# Nanobody design against a VRR-NUC domain-containing protein

Target, a VRR-NUC domain-containing protein: MREKVVEQKLVSEVKKRGGICPKWVSPSFGGVPDRLVFLPKGKFGMVEVKAPGGKPRLLQVTRHKMFDGLGFKVHVLDSIEKIGEVLDAIETT

Starting nanobody (both chains numbered sequentially): QVQLQESGGGSVQAGGSLTLSCAASGYTFITVLSGWFRQAPGKENEGVAAIMAAGGKPTYADSVKGRFTISRDNAKDTVYLRMNSLKPEDTAIYYCASLDLERDEETVYEYWGQGTQVTVSS

Structure prediction before any mutation:
Amino acid sequence: MREKVVEQKLVSEVKKRGGICPKWVSPSFGGVPDRLVFLPKGKFGMVEVKAPGGKPRLLQVTRHKMFDGLGFKVHVLDSIEKIGEVLDAIETT
Amino acid sequence: QVQLQESGGGSVQAGGSLTLSCAASGYTFITVLSGWFRQAPGKENEGVAAIMAAGGKPTYADSVKGRFTISRDNAKDTVYLRMNSLKPEDTAIYYCASLDLERDEETVYEYWGQGTQVTVSS
């Protein structure tokens, strides 16, 4: 399954839950997650979308650790089937 | 394009206090998250504190909890980091960063300041 198909489905599922799922662009710093997820009632998450079996690059791992240190979880999403559990996890934060 | 400028860095003795400011200027988007990060010599960049514009509790690294306070003045587009009870291990270059949502809600841009040095001597 291609990464773009998973990303497109994520965006639509976020919208169905009343949220927005903007693309994260970093002109000054690489290795950011692909998407931010904003859901109703101030729920917020960071999502790295990748092809099945793909591994984060070294720069992405460093960026994930920075956010983990602040208590922000970066969710790694590699299939359409996992979207529901990722969004459920973001809603319970 | 947003530009971030830190100020308020400097040298202080252990136990002292400093307040950093981060002023945003330029083409404006809606800021959704503001944060402070730091890099000590020979170490990786680490998160210090973050605050969401939509509300919610600020977050802090365990190493600064109870000593540092992040706040934001939306009218001035300025984020602050009040640092109390400073320790030599707080010595680092401090960077502010923002996540700004574009008006069409399709893209969030990440911006970083140039950094301000904080030096804490024992």
């Amino acid at each position: 399954m291609r990464e773009k198909v998973v990303e497109q489905k994520l965006v639509s599922e976020v919208k169905k839950r009343g949220g927005i799922c903007p693309k994260w662009v970093s002109p000054s710093f690489g290795g950011v997650p692909d998407r931010l997820v904003f859901l109703p009632k101030g729920k917020f998450g960071m999502v790295e979308v990748k092809a099945p079996g793909g591994k984060p690059r070294l720069l992405q791992v460093t960026r994930h650790k920075m956010f983990d240190g602040l208590g922000f979880k970066v969710h790694v999403l590699d299939s359409i089937e996992k979207i529901g559990e990722v969004l459920d996890a973001i809603e319970t934060t | 394009q947003v530009q971030l400028q830190e100020s308020g860095g400097g040298s202080v003795q252990a136990g002292g206090s400093l307040t950093l400011s981060c002023a945003a200027s330029g083409y404006t988007f809606i800021t959704v998250l503001s944060g402070w990060f730091r890099q000590a010599p020979g170490k990786e960049n680490e998160g210090v504190a973050a605050i969401m514009a939509a509300g919610g509790k600020p977050t802090y690294a365990d190493s600064v909890k109870g000593r540092f306070t992040i706040s934001r003045d939306n009218a001035k587009d300025t984020v602050y980091l009040r640092m109390n009870s400073l320790k030599p291990e707080d010595t680092a270059i401090y960077y502010c960063a923002s996540l700004d949502l574009e008006r069409d809600e399709e893209t969030v841009y990440e911006y970083w300041g140039q950094g301000t040095q904080v030096t804490v001597s024992s």

All structures and binding outcomes here were predicted by computer, not measured.

1. V108F changed a CDR3 valine that lay against target Pro22 and Leu36 and made backbone hydrogen bonds to target Lys23 and Val25. With this replacement, predicted association deteriorated sharply, and the starting design remained the parent. The mutant could not be placed reliably on the target. The backbone pairing probably held position 108 too close to the target strand to leave room for a ring.

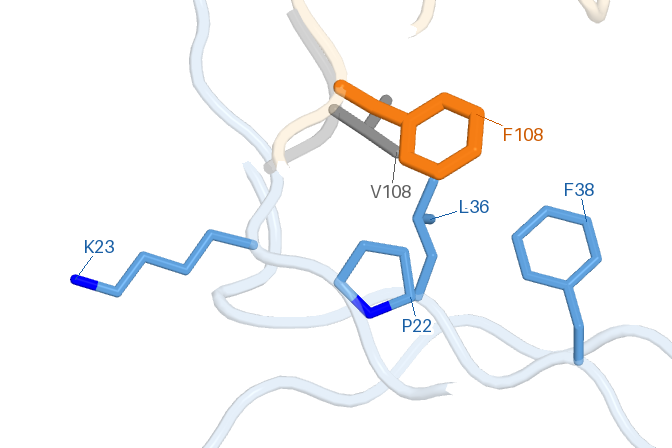
V108F beside target Pro22, Lys23, Leu36 and Phe38, with the old side chain gray, the new one orange and the target's residues blue. Each close-up shows one of several predicted models, with close polar atoms joined by dashes; the discussion ignores those that don't recur across predictions.

2. L99S and E110D altered CDR3. Leu99 had touched target Trp24. Glu110 had contacted and hydrogen-bonded to target Trp24 and Ser26, paired its backbone with Val25 and formed a salt bridge with Arg63. The binder's modelled grip was greatly loosened, and the parent was kept. No dependable complex emerged. Serine may have left Trp24 uncovered, or the shorter aspartate may have fallen short of its partners.

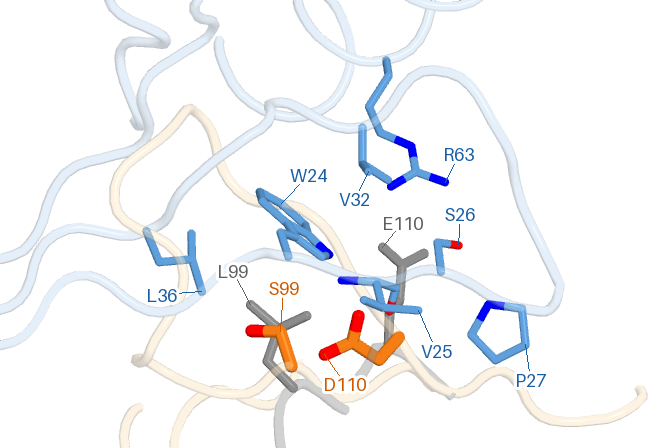
L99S and E110D overlaid on the parent's pose, near target Trp24, Val25, Ser26, Leu36 and Arg63.

3. M52D, L101W, E105I and E110Q came together. Met52 in CDR2 had rested on target Phe38 and Phe44. In CDR3, Leu101 had touched target Ile20 and Pro22, Glu105 had touched Ile20, and Glu110 had bonded to Trp24, Ser26 and Arg63. The mutant was predicted to bind far worse and was dropped. Its placement was uncertain. A charge against two phenylalanines and a bulky ring at 101 were plausible causes, though neither was isolated.

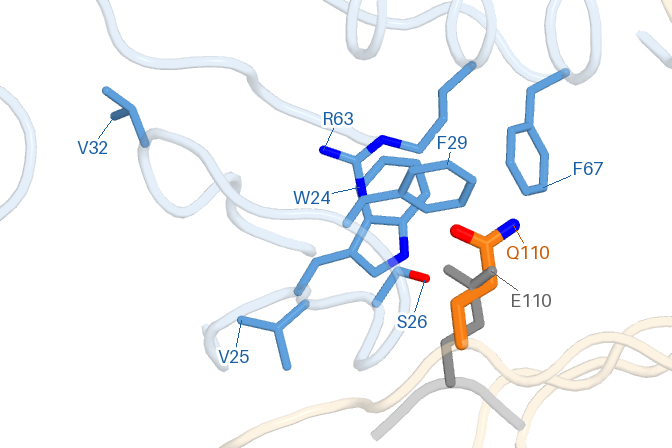
E110Q among target Trp24, Ser26, Phe29, Arg63 and Phe67.

4. L99I swapped the CDR3 leucine on target Trp24 for its isomer. This likely left predicted complex formation unaffected, and the parent stayed. Ile99 kept Trp24 and reached target Leu36, while binder Val108 also met Trp24. A similarly sized hydrocarbon seemed to serve equally well, with no clear benefit from the added contacts.

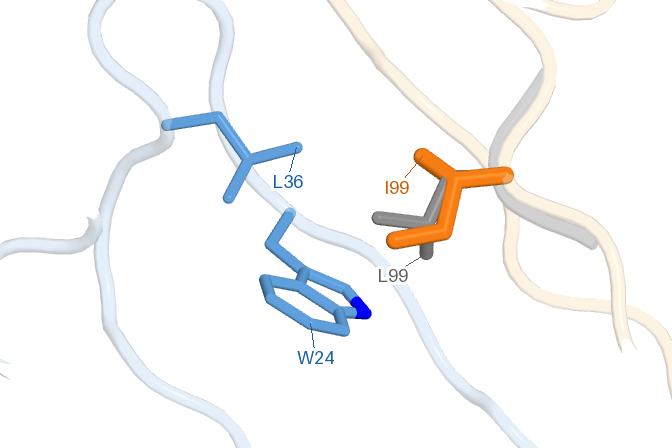
L99I with target Trp24 and Leu36.

5. M52L changed the CDR2 methionine lying on target Phe38 and Phe44. Compared with the parent, it produced tighter predicted binding, and the mutant became the new parent. Leu52 kept Phe44 and exchanged Phe38 for target Phe72. Binder Phe37 gained target Phe67, and binder Glu110 traded side-chain packing on target Trp24 for Pro27. The less flexible, branched leucine may have seated better among the aromatic rings.

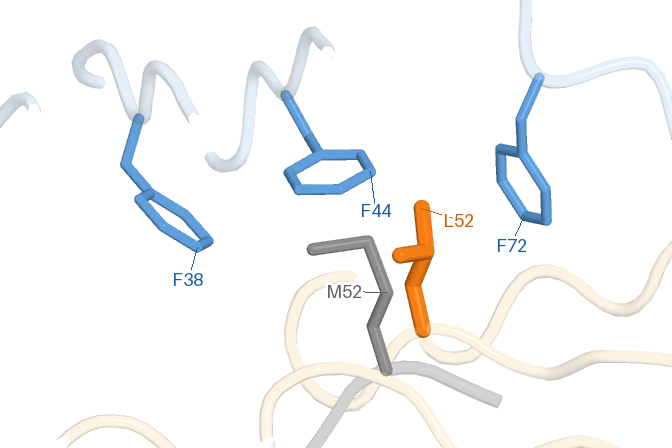
M52L beside target Phe38, Phe44 and Phe72.

6. F29Y in CDR1 and G55N in CDR2 replaced residues with no lasting target contact. With both, predicted association seemed to hold, and the parent was retained. Binder Tyr29 stayed clear of the target and Asn55 only grazed target Gly42, probably too lightly to matter.

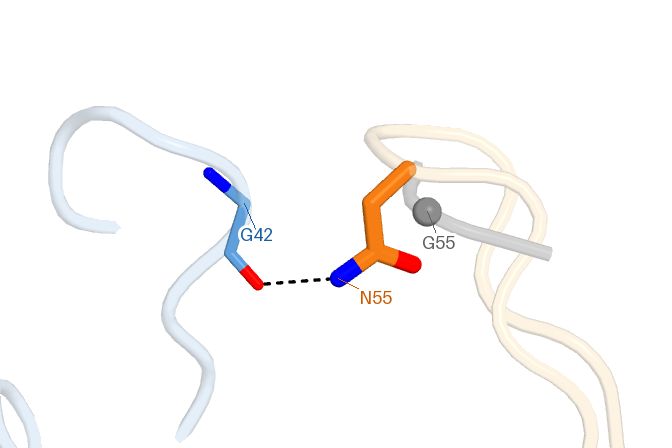
G55N near target Gly42.

7. F29Y alone added a hydroxyl to that same CDR1 ring, which lay off the interface. The binder's computed grip was kept about as it was, so the parent did not change. Tyr29 again found no partner, which would explain the indifference. Binder Glu110 lost its contact with target Pro27 at no apparent cost.

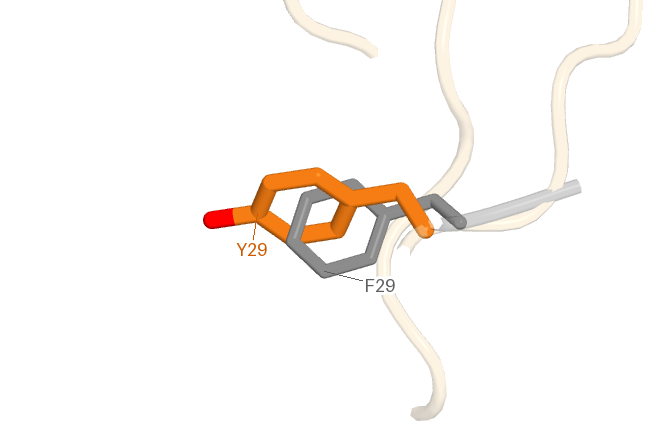
F29Y, with no target residue close enough to be drawn.

8. A50E, L52K, L99R and E105L spanned CDR2 and CDR3. Ala50 had touched target Phe72, Leu52 had touched Phe44 and Phe72, Leu99 had lain on Trp24, and Glu105 on Ile20. The mutant was set aside, with far weaker binding predicted. It had no trustworthy binding geometry. Three of the replacements put charges where nonpolar side chains had met aromatic rings, and the cost of stripping water from those charges was a likely cause.

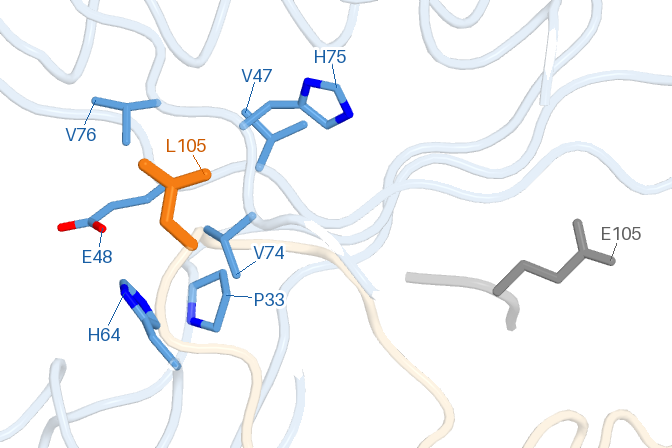
E105L overlaid on the parent's pose, with target Pro33, Val47, Glu48, His64 and His75.

9. L33V shortened a CDR1 leucine that touched target Phe72, and T59I replaced a CDR2 threonine hydrogen-bonded to the backbone of target Leu70. The pair was predicted to disfavor complex formation and was not carried forward. Val33 met target Phe44 instead, and Ile59 lay against Leu70 and Phe72 with no hydroxyl to form the bond. Binder Phe37 lost target Phe67, and binder Glu110 lost target Pro27. The missing bond or the shorter reach at 33 could have been responsible.

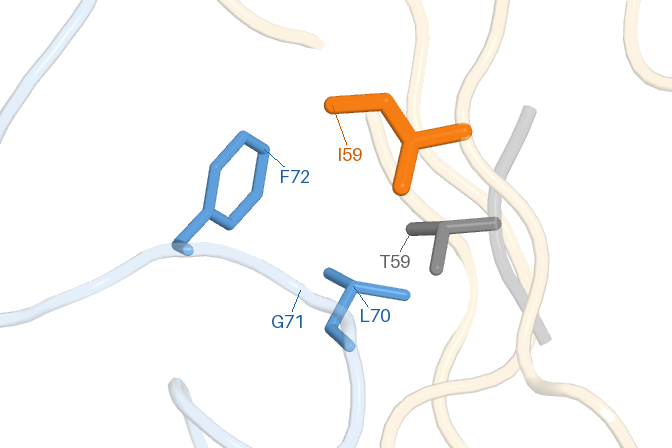
T59I beside target Leu70, Gly71 and Phe72.

10. F29Y in CDR1 was combined with A54I, G55N and P58I in CDR2. None of the old residues had touched the target consistently. Relative to the parent, the set gave tighter modelled binding, and all four were carried forward. Ile54 reached target Phe38, Gly42 and Phe44, and Asn55 now hydrogen-bonded to the Gly42 backbone. Binder Tyr29 and Ile58 stayed off the target, and binder Glu110 lost target Pro27. Since F29Y with G55N had been neutral, Ile54 plausibly helped by covering the rings and positioning Asn55, although an effect of P58I on loop shape could not be excluded.

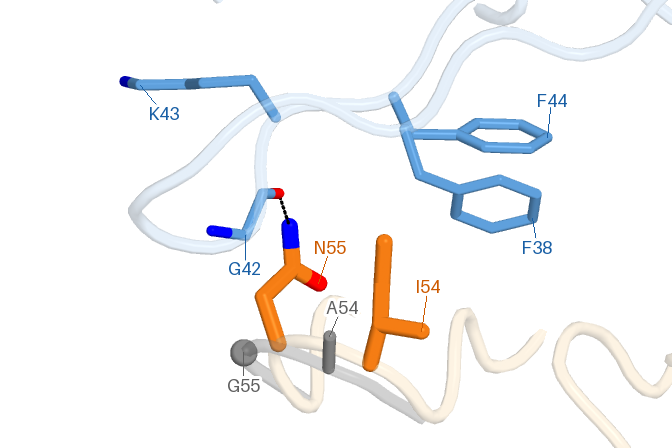
A54I and G55N with target Phe38, Gly42, Lys43 and Phe44.

11. T107Y enlarged a CDR3 residue resting on target Val25. With it, predicted association was about the same, and the parent stood. Tyr107 kept Val25 and added target Lys23. Neighboring side chains point to opposite faces of a strand, so 107 probably had room that 108 lacked.

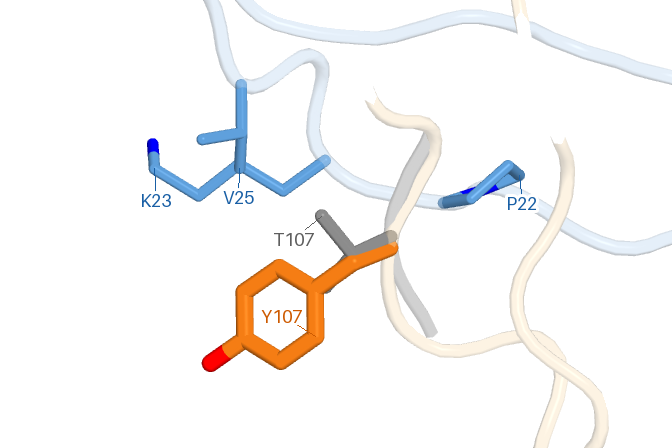
T107Y near target Pro22, Lys23 and Val25.

12. V108L and E110L altered the CDR3 stretch paired with the target strand. Val108 had touched target Pro22 and Leu36, and Glu110 had bonded to target Trp24, Ser26 and Arg63. The predicted grip was loosened considerably, and the mutant was discarded. Both leucines kept the backbone pairing, and Leu108 kept the valine's partners. Leu110 lay on target Trp24, Ser26 and Phe29 without the polar side-chain bonds. Binder Leu101 and Glu105 lost target Ile20, and binder Trp112 lost target Met66. Extra bulk at 108 may have displaced the loop, or leucine at 110 may have offered too little in return for the lost bonds.

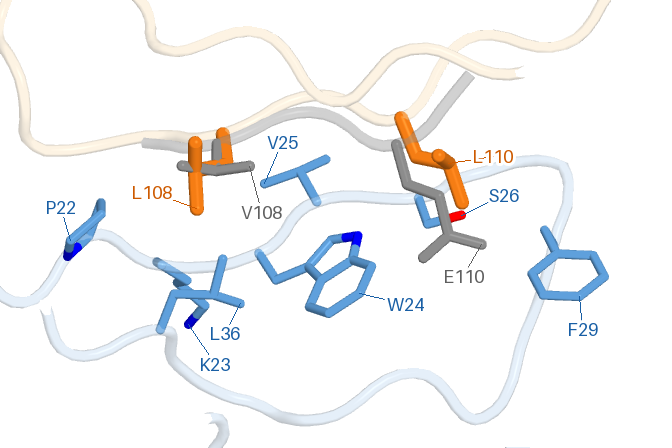
V108L and E110L along target Pro22, Lys23, Trp24, Val25, Ser26, Phe29 and Leu36.

13. L101Y replaced the CDR3 leucine against target Ile20 and Pro22. The mutant was expected to bind far worse, and the parent was kept. No reliable bound arrangement was found. A large, rigid ring probably fitted this spot poorly, consistent with the earlier mutant carrying tryptophan there.

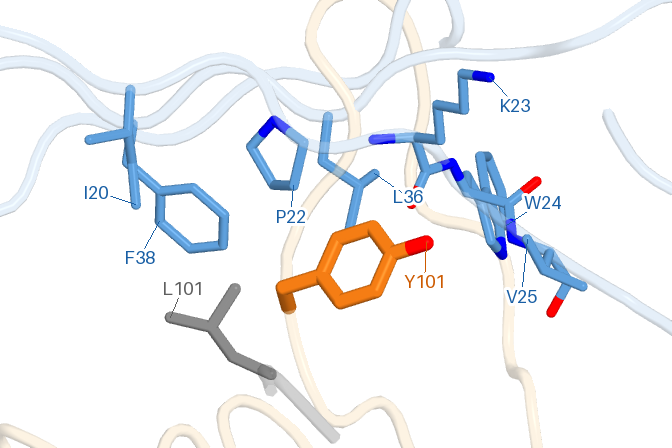
L101Y overlaid on the parent's pose, near target Ile20, Pro22, Trp24, Leu36 and Phe38.

14. N55L removed the CDR2 amide bonded to target Gly42, and E110V removed the CDR3 carboxylate bonded to target Trp24, Ser26 and Arg63. In the prediction, the pair disfavored complex formation, leaving the parent in place. Leu55 touched target Gly42 and Phe44, while Val110 touched Trp24 and Ser26 and kept the backbone bond to Val25. Binder Ile54 lost Gly42, and binder Leu101 and Glu105 lost target Ile20. The modest nonpolar contacts apparently did not repay the polar bonds given up.

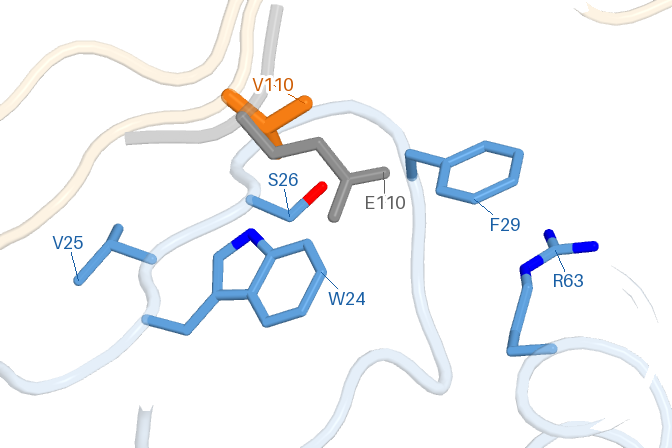
E110V with target Trp24, Val25, Ser26, Phe29 and Arg63.

15. L33V in CDR1 accompanied L99D, Y109E and E110R in CDR3. Leu33 had touched target Phe72, Leu99 had touched Trp24, Tyr109 had touched Val25, and Glu110 had formed the salt bridge with Arg63. Against the parent, these produced much looser computed binding and were not kept. The model settled on no credible complex. Acids facing nonpolar residues, or an arginine near target Arg63, could each have contributed.

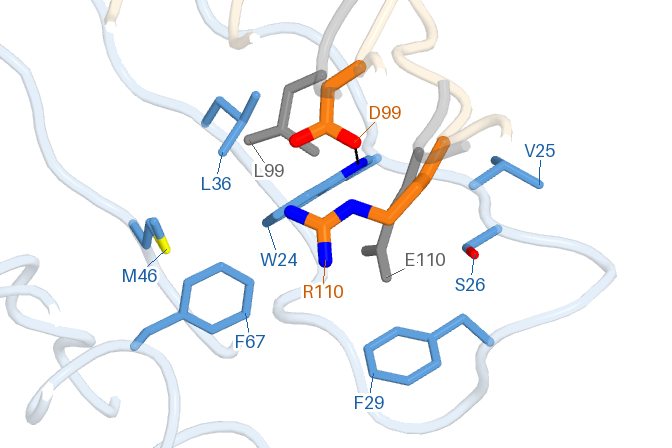
E110R and L99D near target Trp24, Ser26, Phe29, Leu36 and Phe67.

16. I30R changed a CDR1 residue with no stable target contact, and E110W replaced the CDR3 glutamate bonded to target Trp24, Ser26 and Arg63. With these, predicted association improved greatly, and both were kept. Arg30 stayed off the target. Trp110 gave up the polar side-chain bonds but kept the Val25 backbone bond and lay against target Trp24, Ser26, Phe29 and Phe67. Binder Glu44, Leu99 and Val108 gained target Thr62, Leu36 and Trp24 respectively, while binder Trp112 lost target Met66. The indole probably filled an aromatic hollow that leucine and valine were too small to span, although it was never tested apart from I30R.

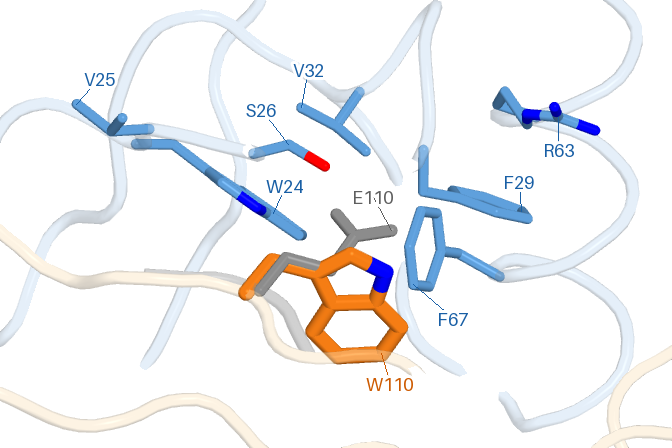
E110W among target Trp24, Ser26, Phe29, Arg63 and Phe67.

Mutant 16 was the best design overall, with a confidently modelled interface and far better predicted binding than the start. It carried F29Y, I30R, M52L, A54I, G55N, P58I and E110W.

Final sequence: QVQLQESGGGSVQAGGSLTLSCAASGYTYRTVLSGWFRQAPGKENEGVAAILAINGKITYADSVKGRFTISRDNAKDTVYLRMNSLKPEDTAIYYCASLDLERDEETVYWYWGQGTQVTVSS

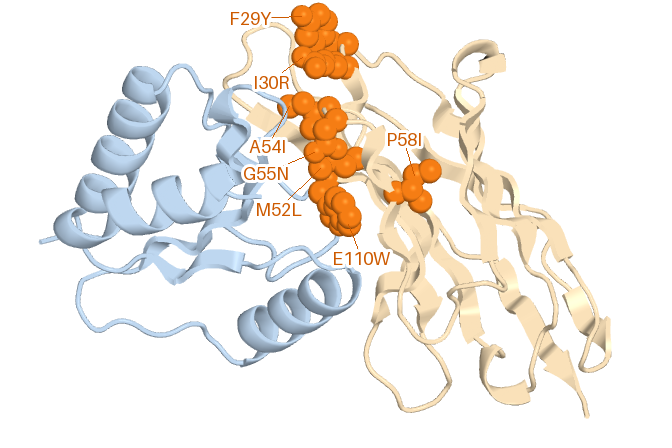
The final complex, with the target pale blue, the binder pale orange and side chains that differ from the start as orange spheres.

The predictions favored a binder whose CDR3 backbone, at 106, 108 and 110, paired with target Lys23 and Val25. Around that pairing they favored a compact valine at 108, leucine at 101 against target Ile20 and Pro22, and leucine or isoleucine at 99 on target Trp24. Position 107 tolerated a ring. At 110 the best design had tryptophan among the target's aromatic residues, and the salt bridge to target Arg63 proved dispensable in that model.

On the target's Phe38, Phe44 and Phe72 patch, the favored designs placed aliphatic side chains at binder positions 32, 33, 50, 52 and 54. Asn55 and Thr59 bonded to the target backbone at Gly42 and Leu70, and framework Phe37, never varied, covered the target helix at Met66, Phe67 and Leu70.

The clearest things to avoid were aromatic rings at 101 and 108. Predictions were also poorer for mutants with charges at 50, 52, 99 or 109, serine at 99, valine at 33, nonpolar residues at 55 or 59, or aspartate, glutamine, leucine, valine or arginine at 110, though these were seen only in combination with other replacements.